Designing a minibinder against a glutathione S-transferase-like protein

This site mixes greasy helical surface with charged and polar side chains, so a binder must cover hydrocarbon without stranding polar groups away from water. The target is a glutathione S-transferase-like protein from Alphaproteobacteria, and the binder has 66 residues. All structures and binding effects here come from calculation; none has been measured.

Target sequence: MDWAQTALQPAFLTGVFWGGYRTPKAQRDAAAVARALELTAQSLAQVDACLADRPFVGGQTLSLADIAIGTHLYRYFELEIERPALSRLQAWYDRLQDRPAYREHVMVPFGELEGRLAF

Starting binder: SPRSEDEALDAFLAVLASPAYTDSEVVSMAKFAEDLYRESGGEDAEERIRAIRRKVRRIERERARQ

In silico complex, binder last:
Amino acid sequence: MDWAQTALQPAFLTGVFWGGYRTPKAQRDAAAVARALELTAQSLAQVDACLADRPFVGGQTLSLADIAIGTHLYRYFELEIERPALSRLQAWYDRLQDRPAYREHVMVPFGELEGRLAF
Amino acid sequence: SPRSEDEALDAFLAVLASPAYTDSEVVSMAKFAEDLYRESGGEDAEERIRAIRRKVRRIERERARQ
């Protein structure tokens, strides 16, 4: 699971979310964002494959690995970006949303961060 | 079973320390992880919850210092 966290976080959180959403539109590096989107898709395809024989990334029950990786999914699915068709990933995201803690702590609106690098 | 829970906790704590997360994102992930341990009720759950809380406080202190 270290590979998914190691690759996904810099690609999605830094590359796509910071670079493509939080960075003011006029300052965005479109080529860098496109690369980050591709790396994000590759990492999530690996997560999707991992789910072929288990309902959660960590195995039969929700684990810390699901939290670390799953924290990115709300933003990933809410952003206006192209996404590959990853049916197991989608089903896993649906399962995470069944938990009140995921809805309360992860599914937090982020519209105030658009174009805003400082708080 | 292996030592996967301790390894998973260590990996999770390292993830929390990423400078790409805001303070509120760190707190959100930490609270979810604490709820997971509270629900499991395992022998070491309270100790692991305390480890998460210590890590969050350390992260907050380090960020306040720049």

The binder meets the target with helix 1, helix 2 and the loop between them. Each variant is built from and compared with the working design, the best so far.

1. Q: Say we engineer A33I into the binder. Gain, loss, or no real change in binding? A: A predicted loss. Binder A33, in helix 2, only grazes target L64 and I67. Isoleucine settles against I67, but binder F12 loses L64, suggesting that the added bulk disturbs neighbouring packing. Alanine stays.

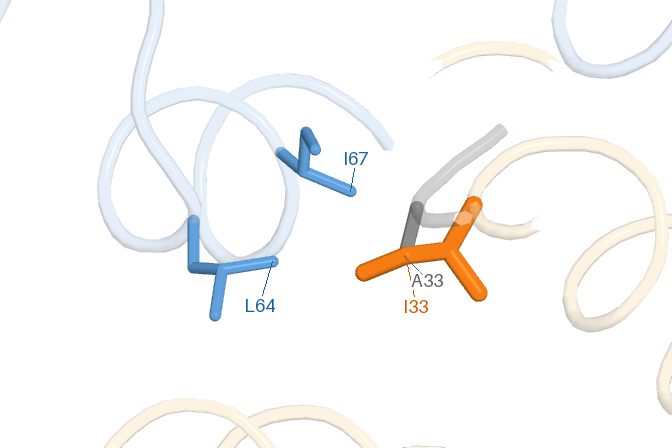
A33I beside target L64 and I67, with the old side chain gray, the new one orange and target residues blue. Dashes in these pictures mark polar contacts in a single prediction; only those that persist from model to model count as bonds in the text.

2. Q: Would D35G be considered an affinity-maturing change? A: No, predicted affinity stays flat. Binder D35, in helix 2, merely brushes target A101 and H105, and glycine makes no lasting contact. The aspartate seems to contribute little, and the change is not adopted.

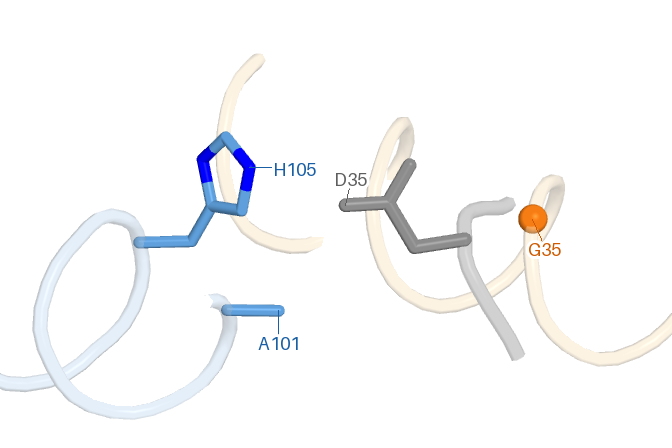
D35G with target A101 and H105.

3. Q: Are L9M, E25R and A33V together favourable or unfavourable for binding? A: Strongly unfavourable, by prediction, with no reliable bound arrangement. Binder L9 in helix 1 rests on target L64, while helix 2's E25 forms a salt bridge with target R75. Arginine could turn that attraction into repulsion, and valine could crowd position 33, but the effects cannot be separated. None is kept.

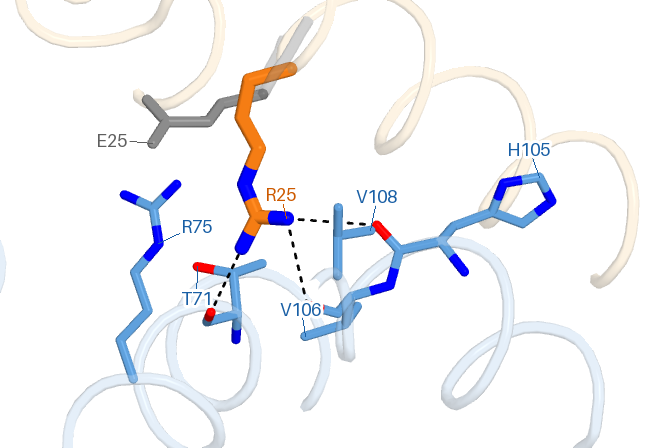
E25R near target T71, R75, H105, V106 and V108.

4. Q: What outcome do you predict for E39L on complex formation? A: Complex formation is predicted to be essentially unaffected. Binder E39, in helix 2, pairs with target R99, whereas leucine finds no steady partner. The salt bridge appears dispensable, perhaps because water competes for both charges. The working design keeps E39.

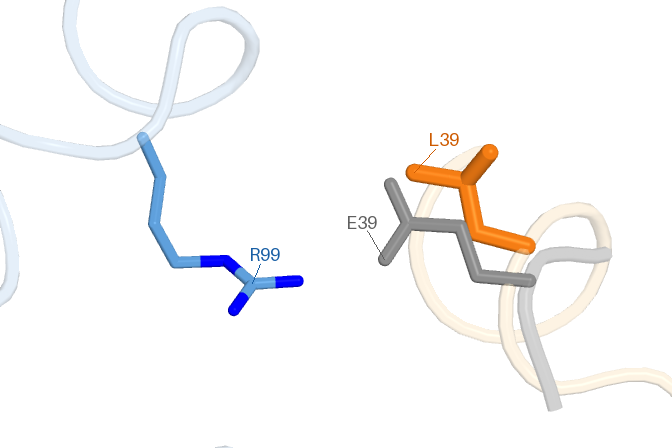
E39L with target R99.

5. Q: Do V15I, A20D and E25Q together hurt or help binding? A: They help, in the model, and the binder shifts on the target. In helix 1, V15 lay against target Q5; I15 reaches A68, T71 and H72. In the loop, A20 touched target L13 and hydrogen-bonded to W18 through the backbone. D20 also hydrogen-bonds to W18, contacts F17 and L113, and forms salt bridges with R22 and R75. Binder Q25 gives up the glutamate's bridge to R75 and lies against target V108. An acid between arginines and a larger hydrophobe on helical surface both make chemical sense, but no single change can be credited. All three enter the working design.

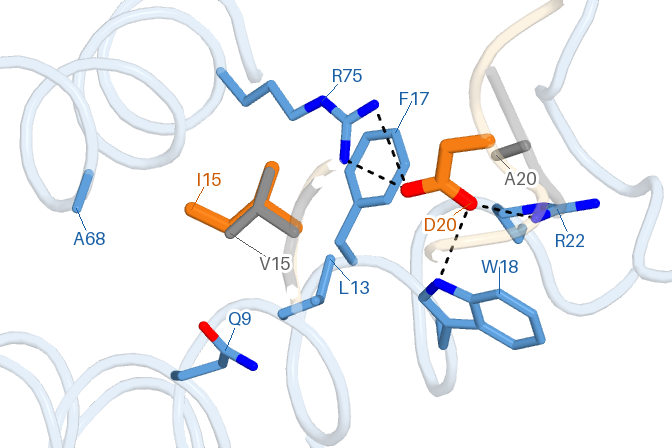
A20D and V15I, with the old binder laid onto the new pose, among target Q9, L13, F17, W18, R22, A68 and R75.

6. Q: Say we introduce E7M. Gain, loss, or no real change in binding? A: No real change is predicted. Binder E7, in helix 1, sits close to the like charge of target D2. Methionine keeps the contact without the charge, so any repulsion here is probably weak. E7 remains.

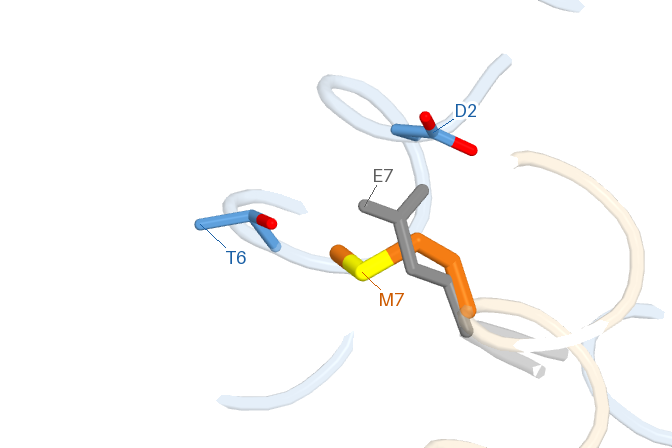
E7M near target D2 and T6.

7. Q: Would F12H, D20E and Y21E count as an affinity-maturing set? A: No, they severely erode predicted affinity, and the complex cannot be modelled with confidence. Binder F12 in helix 1 covers target L64 and I67, a greasy surface less suited to histidine. Glutamate lengthens the acid held between target R22 and R75, and also replaces loop residue Y21, which leans on and hydrogen-bonds to R75. Any of these could be responsible, and all are dropped.

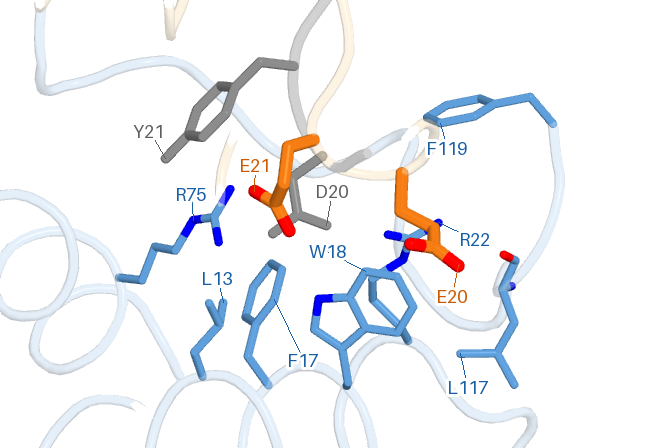
D20E and Y21E, laid onto the earlier design's pose, near target F17, W18, R22 and R75.

8. Q: Is F32Y favourable or unfavourable for binding? A: Favourable, as computed. Binder F32, in helix 2, nestles among target I67, A101, Y102, H105 and V106. Tyrosine keeps those contacts but lets go of L62 and R99, and binder E39 loses its bridge to R99. Meanwhile binder I15 picks up target Q9. The hydroxyl may suit the patch's polar edge, but it shows no hydrogen bond, so the contacts leave the gain unexplained. Y32 joins the working design.

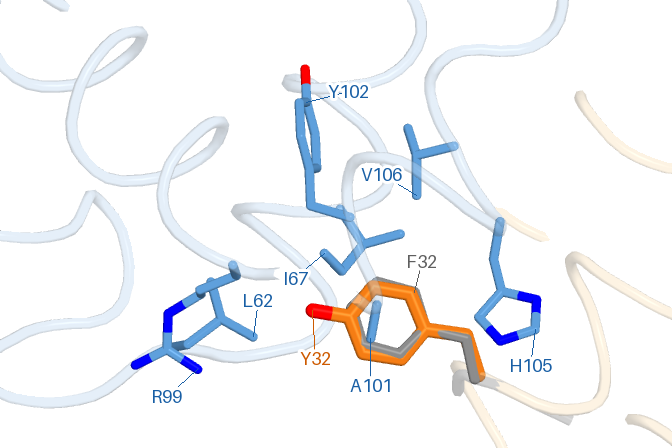
F32Y among target L62, I67, R99, A101, Y102, H105 and V106.

9. Q: What should A8I do to complex formation? A: Complex formation is predicted to be strongly disfavoured. Binder A8, in helix 1, sits against target A65. Isoleucine adds L64, yet binder E7 parts from target D2, I15 from Q9, and the loop's P19 loses its backbone hydrogen bond to target R22. The branched side chain probably wedges the helix out of position. A8 is retained.

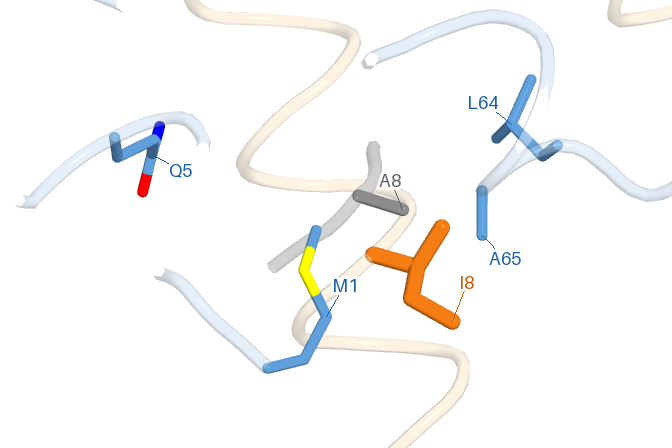
A8I beside target M1, Q5, L64 and A65.

10. Q: Does Y32L hurt or help binding to the target? A: It is expected to hurt badly. Leucine still touches target I67 and A101 but loses the tyrosine's contacts with Y102, H105 and V106. Hydrophobicity alone seems insufficient where a broad ring spans the patch. Y32 stays.

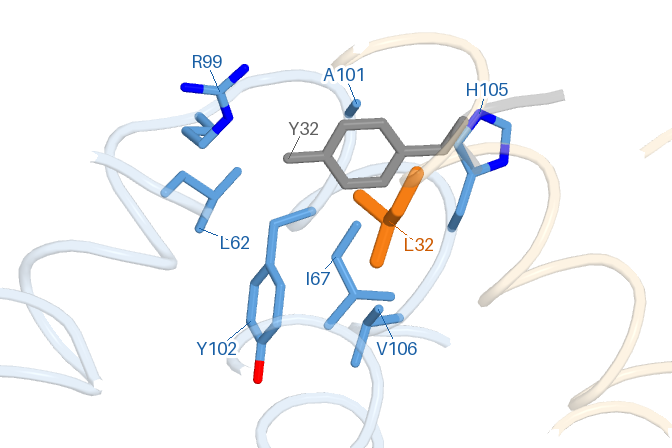
Y32L among target I67, A101, Y102, H105 and V106.

11. Q: Suppose we make A8D. Gain, loss, or no real change in binding? A: A large predicted loss, with no dependable docking. Aspartate would put a charge where the binder's methyl group meets target A65. Since greasy isoleucine also fares badly, limited room is the likeliest shared cause, with charge burial a possible further cost. The change is discarded.

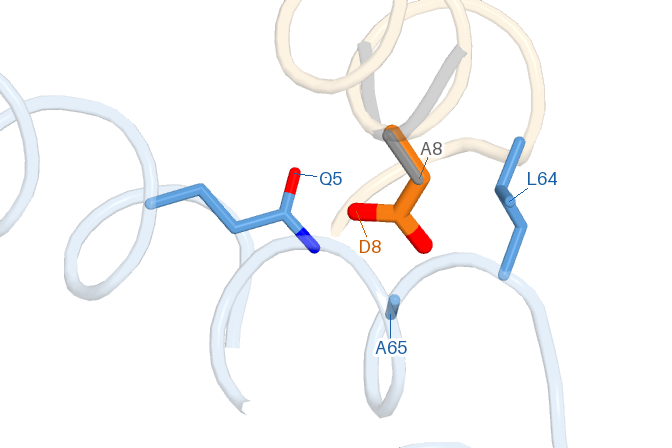
A8D, laid onto the earlier design's pose, near target Q5, L64 and A65.

12. Q: Would Y21M be an affinity-maturing change? A: No, modelled affinity falls sharply. Binder Y21 hydrogen-bonds to target R75 and rests against V108, while methionine holds on to nothing consistently. Binder P19 also loses its hydrogen bond to target R22. Tyrosine's rigid ring and hydroxyl plausibly help seat the whole loop, and it is kept.

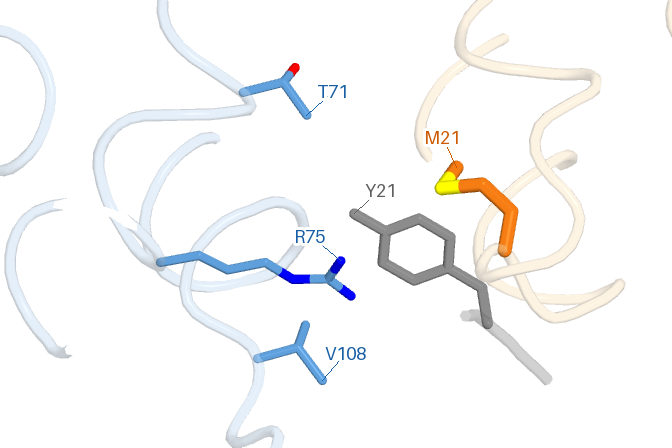
Y21M with target T71, R75 and V108.

13. Q: Is the combination of A8E, Y32F and A33Q favourable or unfavourable? A: Highly unfavourable in the prediction, which yields no trustworthy complex. Phenylalanine undoes an earlier gain but is compatible with docking in previous designs. Suspicion therefore falls more on the long polar side chains replacing binder A8, against target A65, and A33, beside target L64, though neither is isolated. The working design is unchanged.

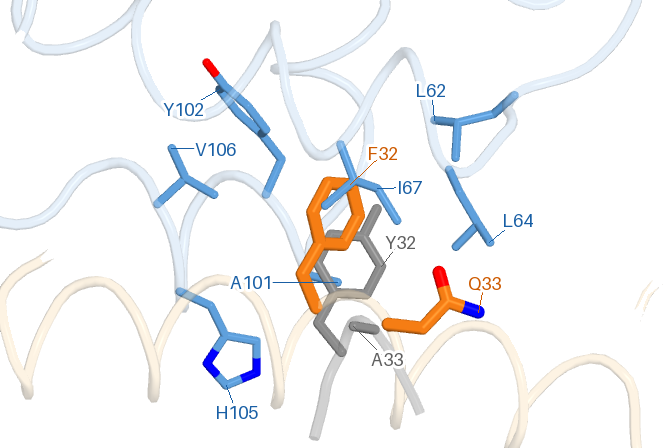
Y32F and A33Q near target L64, I67, A101, Y102, H105 and V106.

14. Q: How would L9F affect complex formation? A: Complex formation is predicted to be heavily disfavoured, and the binder's placement becomes uncertain. Binder L9 meets target L64, leucine against leucine. Phenylalanine is also hydrophobic, so its larger, flat shape is the probable difficulty, either at the interface or within the binder's fold. L9 stays.

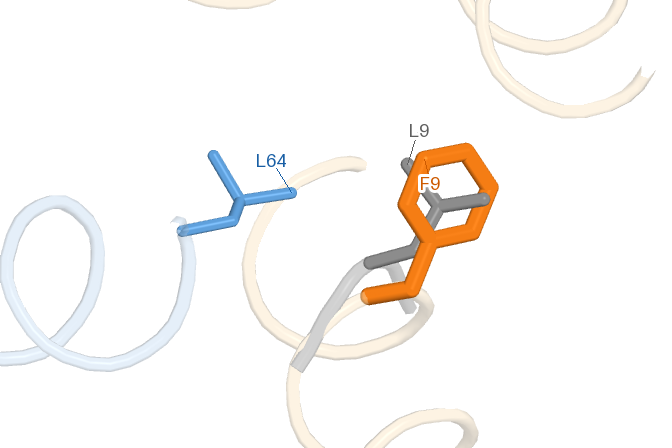
L9F, laid onto the earlier design's pose, beside target L64.

15. Q: Does D20H hurt or help binding? A: It hurts greatly, by calculation. Binder D20 forms salt bridges with target R22 and R75 and a hydrogen bond with W18. Histidine lies against L13 and W18 and makes a backbone hydrogen bond with R75, but both bridges vanish. A bulkier, mostly neutral ring appears a poor substitute for a compact acid here. D20 is retained.

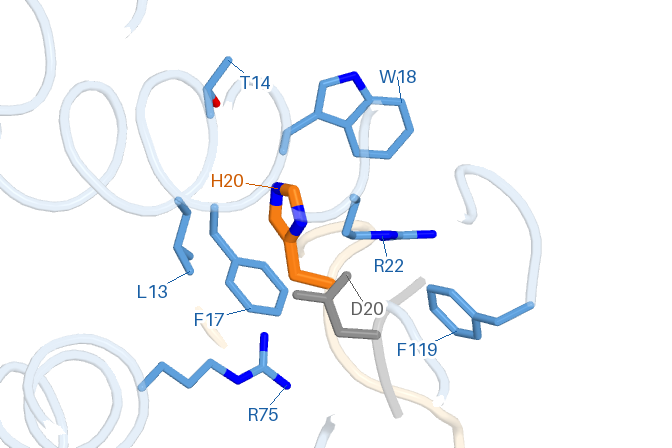
D20H among target L13, F17, W18, R22 and R75.

16. Q: Say we engineer in M29L. Gain, loss, or no real change in binding? A: A predicted gain. Binder M29, in helix 2, touches target V108; leucine instead fits against T71 and V106. Binder F12 gains target A68 and A14 gains a backbone hydrogen bond with Q9, although D20 loses its hydrogen bond to W18. The shorter, branched side chain may let the helices sit more snugly. L29 is adopted.

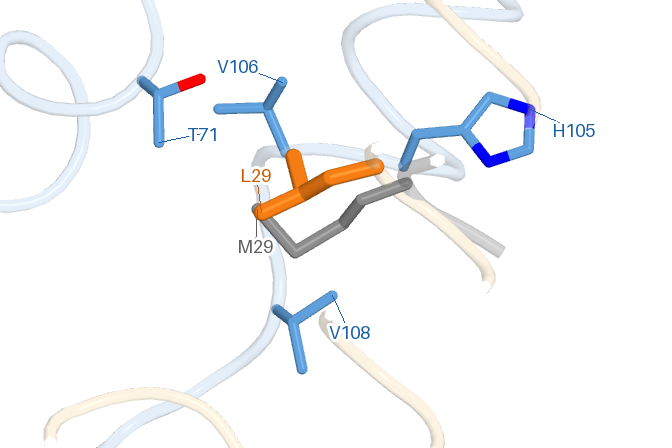
M29L near target T71, H105, V106 and V108.

The best design overall carries V15I, A20D, E25Q, M29L and F32Y. It is predicted to bind far better than the starting binder, with a confidently modelled interface.

Final binder: SPRSEDEALDAFLAILASPDYTDSQVVSLAKYAEDLYRESGGEDAEERIRAIRRKVRRIERERARQ

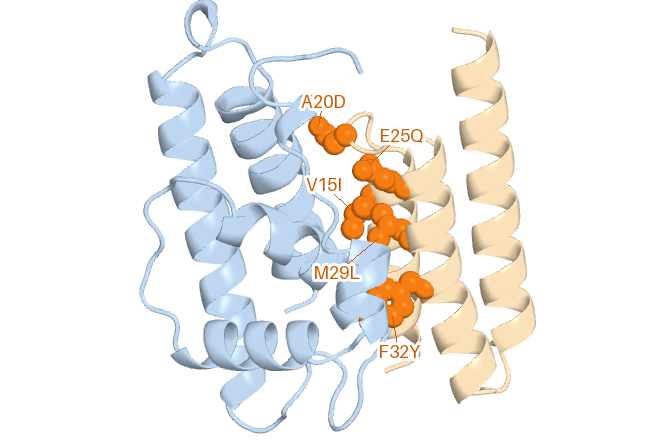
The whole final complex, with the target pale blue, the binder pale orange and side chains that differ from the start as orange spheres.

The predictions favour a closely fitted hydrophobic face over target L64, I67, A68, T71 and V106, supplied by binder L9, F12, I15 and L29, with L36 and Y37 alongside. Position 32 does best with an aromatic ring, preferably tyrosine, spanning target I67, A101, Y102, H105 and V106. In the loop, they favour aspartate at 20, facing target R22 and R75, and tyrosine at 21 against R75. I15 and Q25 are supported only as part of a combination, and F12 is never varied alone.

Changes at binder positions 7, 35 and 39 make little predicted difference. The substitutions to avoid are anything larger than alanine at 8 or 33, phenylalanine at 9, and those that remove the acid at 20 or the rings at 21 and 32.